# Changes to a minibinder for archaeal ribosomal protein S8

The target is the archaeal 30S ribosomal protein S8.

Target sequence: MLHDPLADAISAVRNAEKAGKRECTIGKNSKMIREVLARMQETGYIEKFEVADTARGGKIKVLLSGKINDCKVIVPRYFVKKDEYEQWEKQFLPASGVGILLVSTSKGLASHRDVRGKLGGALVAYVY

Starting binder sequence: GEEEDELEYEEYEYEIFRRSLEELREEARKNGNKDPKFIRRQYEQFKEFIEEIKERMERRKKQ

In silico complex, binder last:
Amino acid sequence: MLHDPLADAISAVRNAEKAGKRECTIGKNSKMIREVLARMQETGYIEKFEVADTARGGKIKVLLSGKINDCKVIVPRYFVKKDEYEQWEKQFLPASGVGILLVSTSKGLASHRDVRGKLGGALVAYVY
Amino acid sequence: GEEEDELEYEEYEYEIFRRSLEELREEARKNGNKDPKFIRRQYEQFKEFIEEIKERMERRKKQ
């Protein structure tokens, strides 16, 4: 099985949330993971995150809000046109207006709510 | 620093999206062309996206 650090990080967040924990630690500090956490923080799915232990490559401490029901990477990363987000919302999210799809676009990682009708990209993950 | 973070991000995207392209090819093979237009569109869009990332990475490495 091929390794995916983002999948591992999102799994750690999901598992800690399901266990009712107030925080979790992600052992890999990468920009992709930080960008995903930033989008989750901005939409209220996590409270905050901090990079620690930078002398050893770093770890990320995530403060959980208790608001995540599920989160996973999307495999394969399907490409989505700017006007096609609705079908993917229906496939991955439980209801209209609930949750977010994270999309890698030419302008960076964004929530589908911010780019629908404007910009397409590759589906990376869902959170609800 | 910032240059290393950007290259790391681009390397991750390149590798994961390249894997996704391979998975889409395999999905098309197993599905017997149930929706060949969807698969072709996915392949073409990803190919363009991946090539752009590859070019940015190469420019960064060469400075």

All structures and binding effects described here are computed, and none has been measured.

## F17W

With F17W, in the binder's first helix, predicted binding is weaker than for the starting design. Phe17 lies against the target's Arg77 and Ala122, and tryptophan keeps both neighbours, while binder Tyr9 loses touch with target Glu35. The larger ring gains no new partner and may be harder to accommodate, although the contacts do not establish this. The starting design remains the current lead.

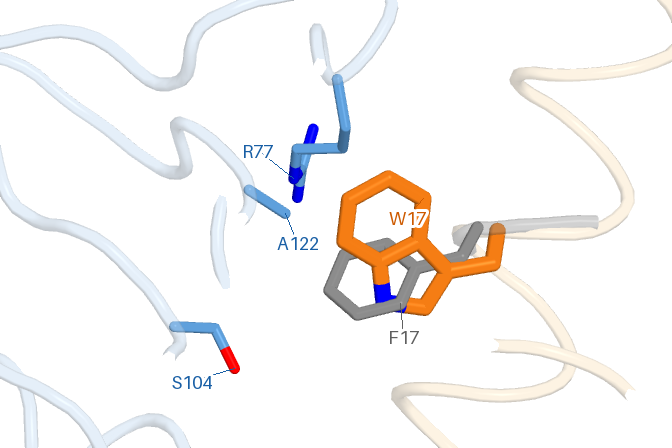
F17W beside target Arg77, Ser104 and Ala122, with the old side chain in gray, the new one in orange and target residues in blue. The close-ups each come from a single predicted structure, whose polar contacts are dashed; the text counts only contacts that most of the models share.

## E8K

The E8K variant scores far below the current lead. Glu8, early in the first helix, rests against target Ser30, whereas the lysine variant cannot be placed on the target with confidence. Ser30 lies between Lys28 and Lys31 in the target sequence, so turning a negative side chain into a positive one plausibly introduces repulsion. Glu8 stays.

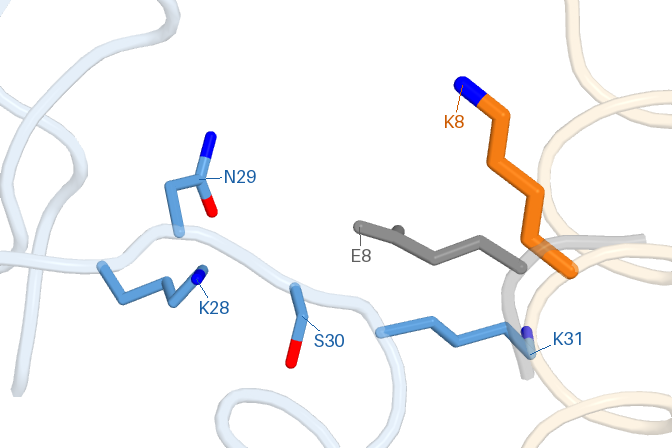
E8K with target Lys28, Asn29, Ser30 and Lys31.

## Q42K

Q42K, in the second helix, makes a poorer predicted binder. Gln42 sits against target Tyr78 and Phe79 and forms a hydrogen bond to the backbone of Phe79. With lysine, the model settles on no reliable binding arrangement. A glutamine amide can both donate and accept hydrogen bonds, while lysine only donates and would bring positive charge toward target Lys81. Either difference could matter, and the change is dropped.

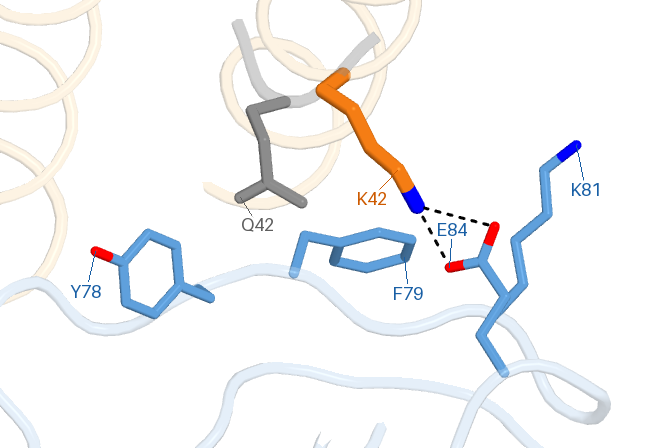
Q42K with target Tyr78, Phe79, Lys81 and Glu84.

## Y12A

Y12A is inferior to the current lead by the score. Tyr12, in the first helix, hydrogen-bonds to target Asp4 and Arg77 and nestles against Asp4, Leu6 and Met32. Tyrosine suits such a mixed site because its ring covers nonpolar surface while its hydroxyl meets charged groups. Alanine can do neither job, which probably explains the loss, and the variant's position on the target becomes uncertain. Tyr12 is retained.

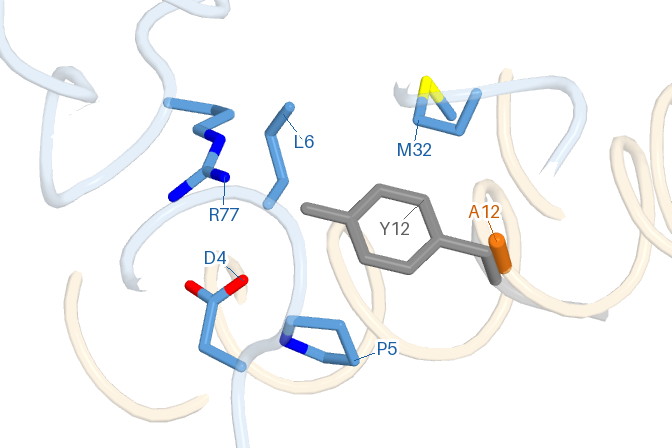
Y12A with target Asp4, Pro5, Leu6, Met32 and Arg77.

## R19Q

Predicted binding is stronger with R19Q. Arg19, in the first helix, touches target Leu2 and hydrogen-bonds to the backbone of His3. Gln19 has no consistent partner on the target, but binder Phe17 now also reaches target Val124.

Giving up a hydrogen bond is therefore not always costly. Such bonds compete with water, and holding a long arginine in place restricts its motion. The added hydrophobic packing at Phe17 may be worth more, though that is an inference. R19Q becomes the current lead.

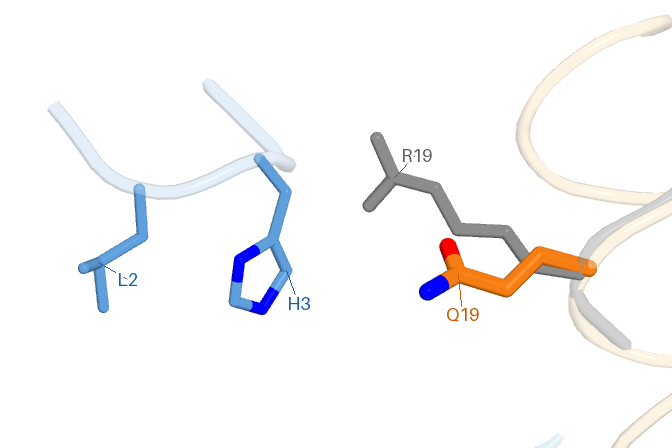
R19Q with target Leu2 and His3.

## E23T

E23T scores about level with the current lead. Glu23, further along the first helix, only grazes target Val75 and Pro76, while the shorter, branched threonine settles against Pro76. Elsewhere, binder Glu13 gains contact with target Met32, and binder Ile16 loses contact with target Asp4. These small shifts appear to balance, and the change is not carried forward.

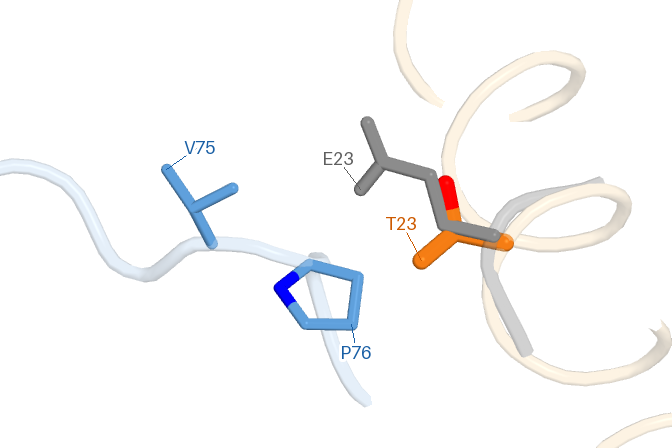
E23T with target Val75 and Pro76.

## Y12D

Y12D makes a far poorer predicted binder. In place of the tyrosine that links target Asp4 and Arg77 and covers Leu6 and Met32, there is a short carboxylate, and the model finds no dependable placement for the binder. Aspartate removes the ring, as alanine does, and also puts negative charge near target Asp4. That added burden may be why the penalty is larger. The current lead is unchanged.

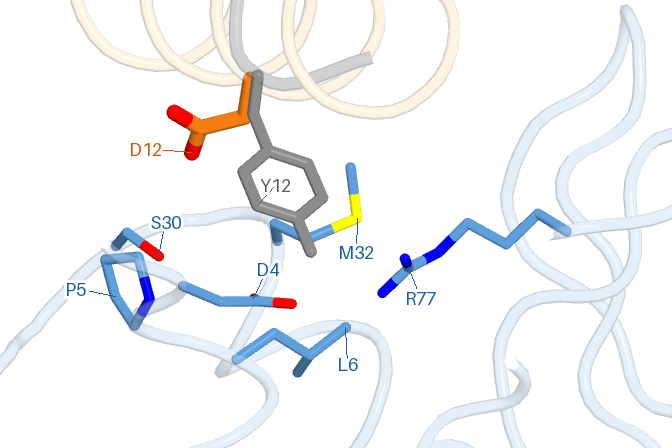
Y12D with target Asp4, Pro5, Leu6, Ser30, Met32 and Arg77.

## S20Q

With S20Q, predicted binding is essentially unchanged. Ser20, in the first helix, fits against target Pro76 and Arg77 and hydrogen-bonds to the Arg77 backbone. Glutamine keeps only the packing against Arg77. Binder Gln19 picks up target Leu2, but the binder's Tyr12 loses its hydrogen bond to Arg77, Phe17 leaves Val124, and Leu24 leaves Pro76. The contacts do not explain why these losses cost so little. With no gain, Ser20 stays.

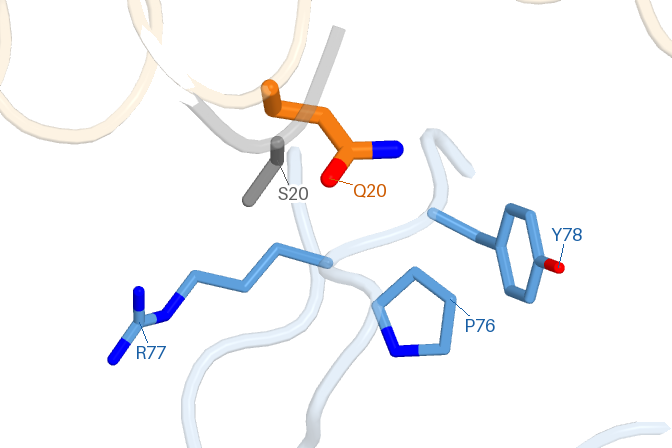
S20Q with target Pro76, Arg77 and Tyr78.

## Y12E

By the score, Y12E is far inferior to the current lead. Glutamate still touches target Met32 and forms hydrogen bonds to Ser30 and the Met32 backbone, but it abandons the tyrosine's partners Asp4, Leu6 and Arg77.

The effects spread along the helix. Binder Glu13 and Ile16 gain contact with target Met32, and binder Glu27 hydrogen-bonds to target Tyr78. Meanwhile, binder Glu6 loses its packing against target Lys31, and binder Ser20 loses both Pro76 and its bond to the Arg77 backbone. New hydrogen bonds apparently cannot make up for trading this ring for a charge, and the change is discarded.

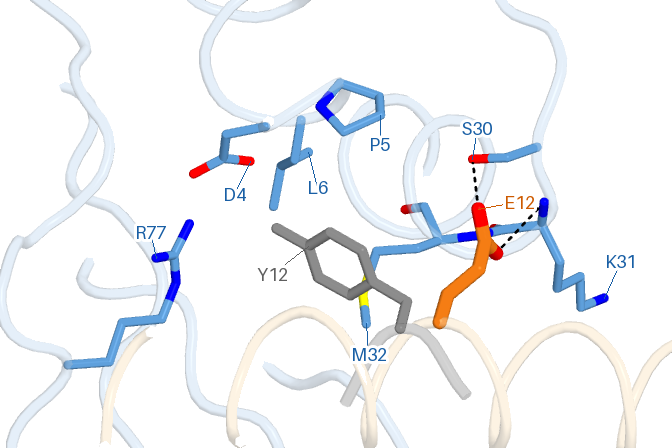
Y12E with target Asp4, Pro5, Leu6, Ser30, Lys31, Met32 and Arg77.

## Q45E

The Q45E variant scores above the current lead. Gln45, in the second helix, lies against target Phe79. Glutamate is almost the same shape and preserves that contact, while also reaching target Lys81 and forming a salt bridge with it. The close approach of two positive charges, binder Arg41 and target Lys81, disappears as well. The likely benefit is a better match of charges at no cost in packing. The current lead is now R19Q/Q45E.

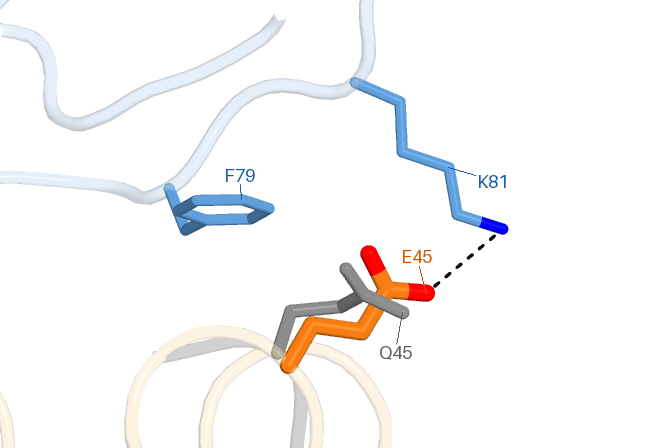
Q45E with target Phe79 and Lys81.

## I16Q

Predicted binding is much weaker with I16Q. Ile16, one helical turn from binder Tyr12, presses against target Asp4 and Arg77, whereas glutamine merely brushes these residues and His3. Binder Glu8 loses a hydrogen bond to the backbone of target Lys31, and binder Arg41 again approaches target Lys81. Binder Glu13 gains target Met32, and binder Phe49 shifts from target Gly121 to Ala122.

Charged neighbours do not necessarily call for a polar partner. Arginine has a hydrocarbon stem, and isoleucine probably packs along it more snugly than glutamine can. Ile16 is kept.

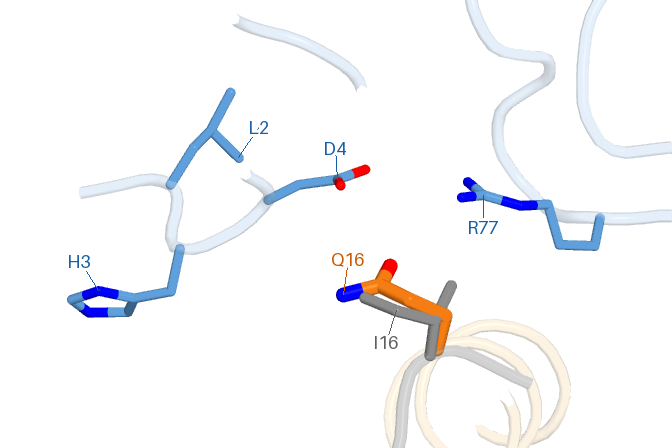
I16Q with target Leu2, His3, Asp4 and Arg77.

## Y12D again

Made this time in R19Q/Q45E, Y12D scores far below the current lead. The tyrosine's hydrogen bonds to target Asp4 and Arg77 and its cover over Leu6 and Met32 again give way to an uncertain binding arrangement. The salt bridge available in the second helix evidently does not compensate, so Tyr12 stays.

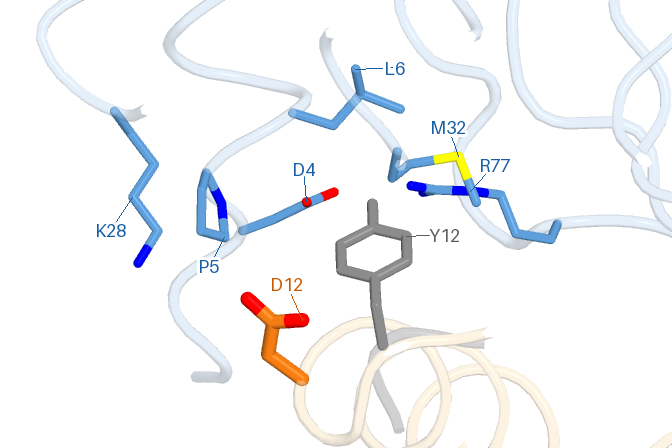
Y12D, with the variant overlaid on the earlier design's pose, beside target Asp4, Pro5, Leu6, Lys28, Met32 and Arg77.

## S20M

S20M gives a much poorer predicted binder. Serine tucks against target Pro76 and Arg77 and bonds to the Arg77 backbone, while the methionine variant has no trustworthy placement. Neither size nor the lost hydrogen bond is a sufficient explanation, since glutamine is similarly long, also loses that bond and is tolerated in the preceding lead. The site may instead prefer a polar group beside the target's backbone. The change is set aside.

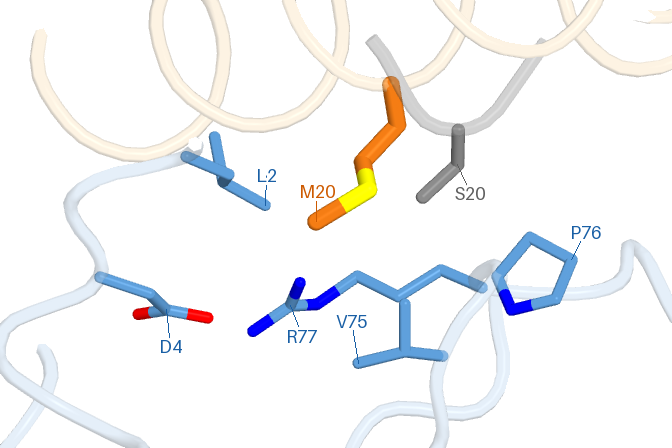
S20M with target Leu2, Asp4, Val75, Pro76 and Arg77.

## F17Y

By the score, F17Y is neither superior nor inferior. In the current lead, Phe17 contacts target Arg77, Ser104, Ala122 and Val124. Tyrosine adds a hydrogen bond to Ser104 and keeps the other neighbours except Val124, apparently an even exchange of nonpolar contact for polar. Together with the tryptophan result, this suggests a site suited to a single six-membered ring. Phe17 remains.

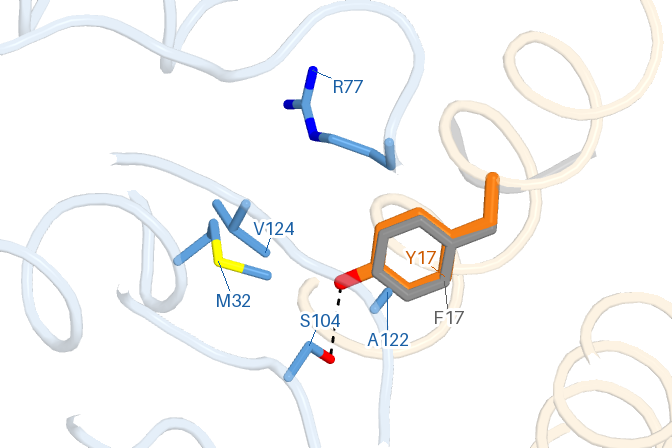
F17Y with target Met32, Arg77, Ser104, Ala122 and Val124.

## E45F

E45F is far inferior by the score. Phenylalanine touches target Phe79 and Lys81, as glutamate does, but cannot form the salt bridge, and binder Arg41 is once more close to Lys81. In the first helix, Glu8 loses its hydrogen bond to the backbone of target Lys31, Ile16 loses target Asp4, and Phe17 loses target Ser104. The three residues compared at position 45 suggest that complementing Lys81 matters more than offering Phe79 an aromatic partner. Glu45 stays.

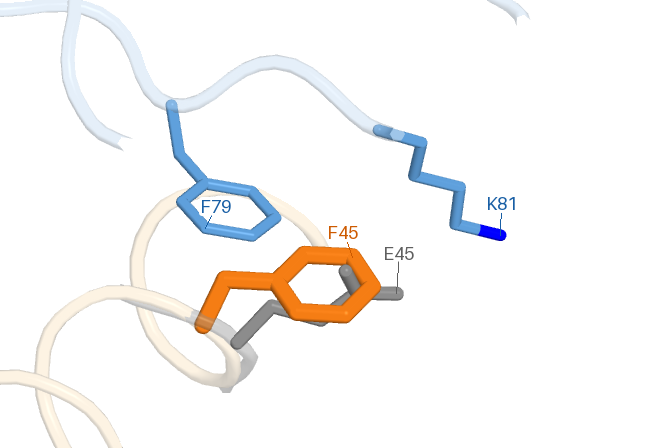
E45F with target Phe79 and Lys81.

## F38Y

F38Y yields a better predicted binder. Phe38, in the second helix, rests against target Tyr78 and Trp88, but tyrosine makes no lasting contact with the target. Also lost are the packing of binder Ile16 against target Asp4, a salt bridge from binder Arg41 to target Glu84, and the hydrogen bond from binder Gln42 to the backbone of target Phe79.

These losses do not account for the gain. A hydroxyl could make the ring more comfortable in water, but that is conjecture. The current lead becomes R19Q/F38Y/Q45E.

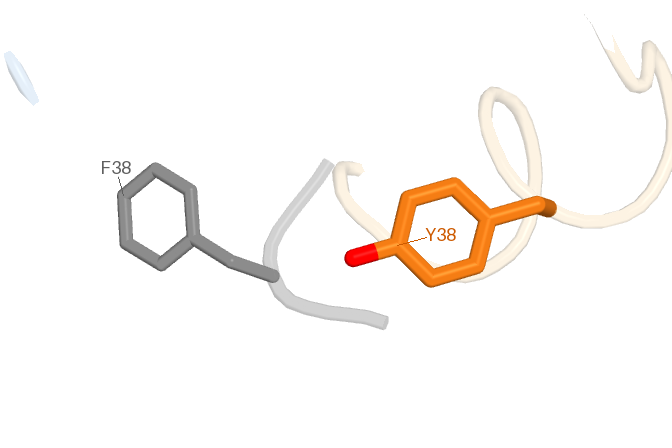
F38Y, with the old binder overlaid on the new pose and no target residue near enough to be drawn.

## E23T again

In this new background, E23T leaves predicted binding about the same. As before, glutamate skims target Val75 and Pro76, and threonine lies against Pro76. A neutral result in two backgrounds suggests that this contact contributes little, and Glu23 is retained.

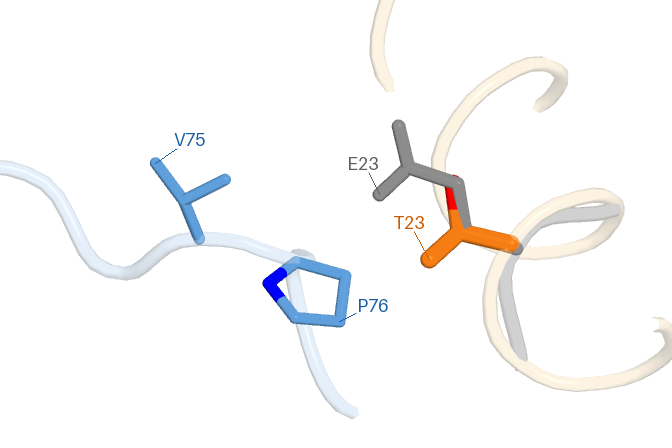
E23T in the later background, with target Val75 and Pro76.

## The final design

The best design overall is R19Q/F38Y/Q45E. It scores far above the starting design, and its interface is predicted with confidence.

Final binder sequence: GEEEDELEYEEYEYEIFRQSLEELREEARKNGNKDPKYIRRQYEEFKEFIEEIKERMERRKKQ

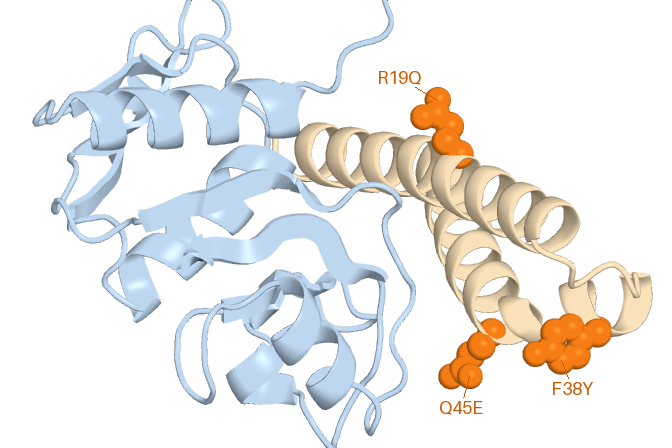
The final complex, with the target in pale blue, the binder in pale orange and side chains that differ from the start as orange spheres.

## What this target wants from a binder

The predictions favor a first helix built around Tyr12, Ile16 and Phe17, all of which meet target Arg77. Position 12 does best with tyrosine, whose ring covers target Leu6 and Met32 and whose hydroxyl can bond to Asp4 and Arg77. Position 16 favors nonpolar isoleucine, and position 17 takes phenylalanine or tyrosine near target Ala122. Position 20 accepts polar serine or glutamine.

On either side of this core, the predictions favor acidic binder residues facing basic parts of the target: Glu8 at the segment around Lys31, and Glu45 at Lys81. Binder Asp5 and Glu6 form salt bridges with target Arg34 and Lys31, and binder Phe46 and Phe49 cover target Phe79, though no variant tests these positions. At the margins, Gln19 and Tyr38 are favored despite making no stable target contact, and position 23 tolerates glutamate or threonine.

The predictions argue against alanine and especially acids at binder position 12, lysine at 8 or 42, glutamine at 16, tryptophan at 17, methionine at 20 and phenylalanine at 45. Overall, they favor preserving the packed core and matching the charges around it over simply adding contacts.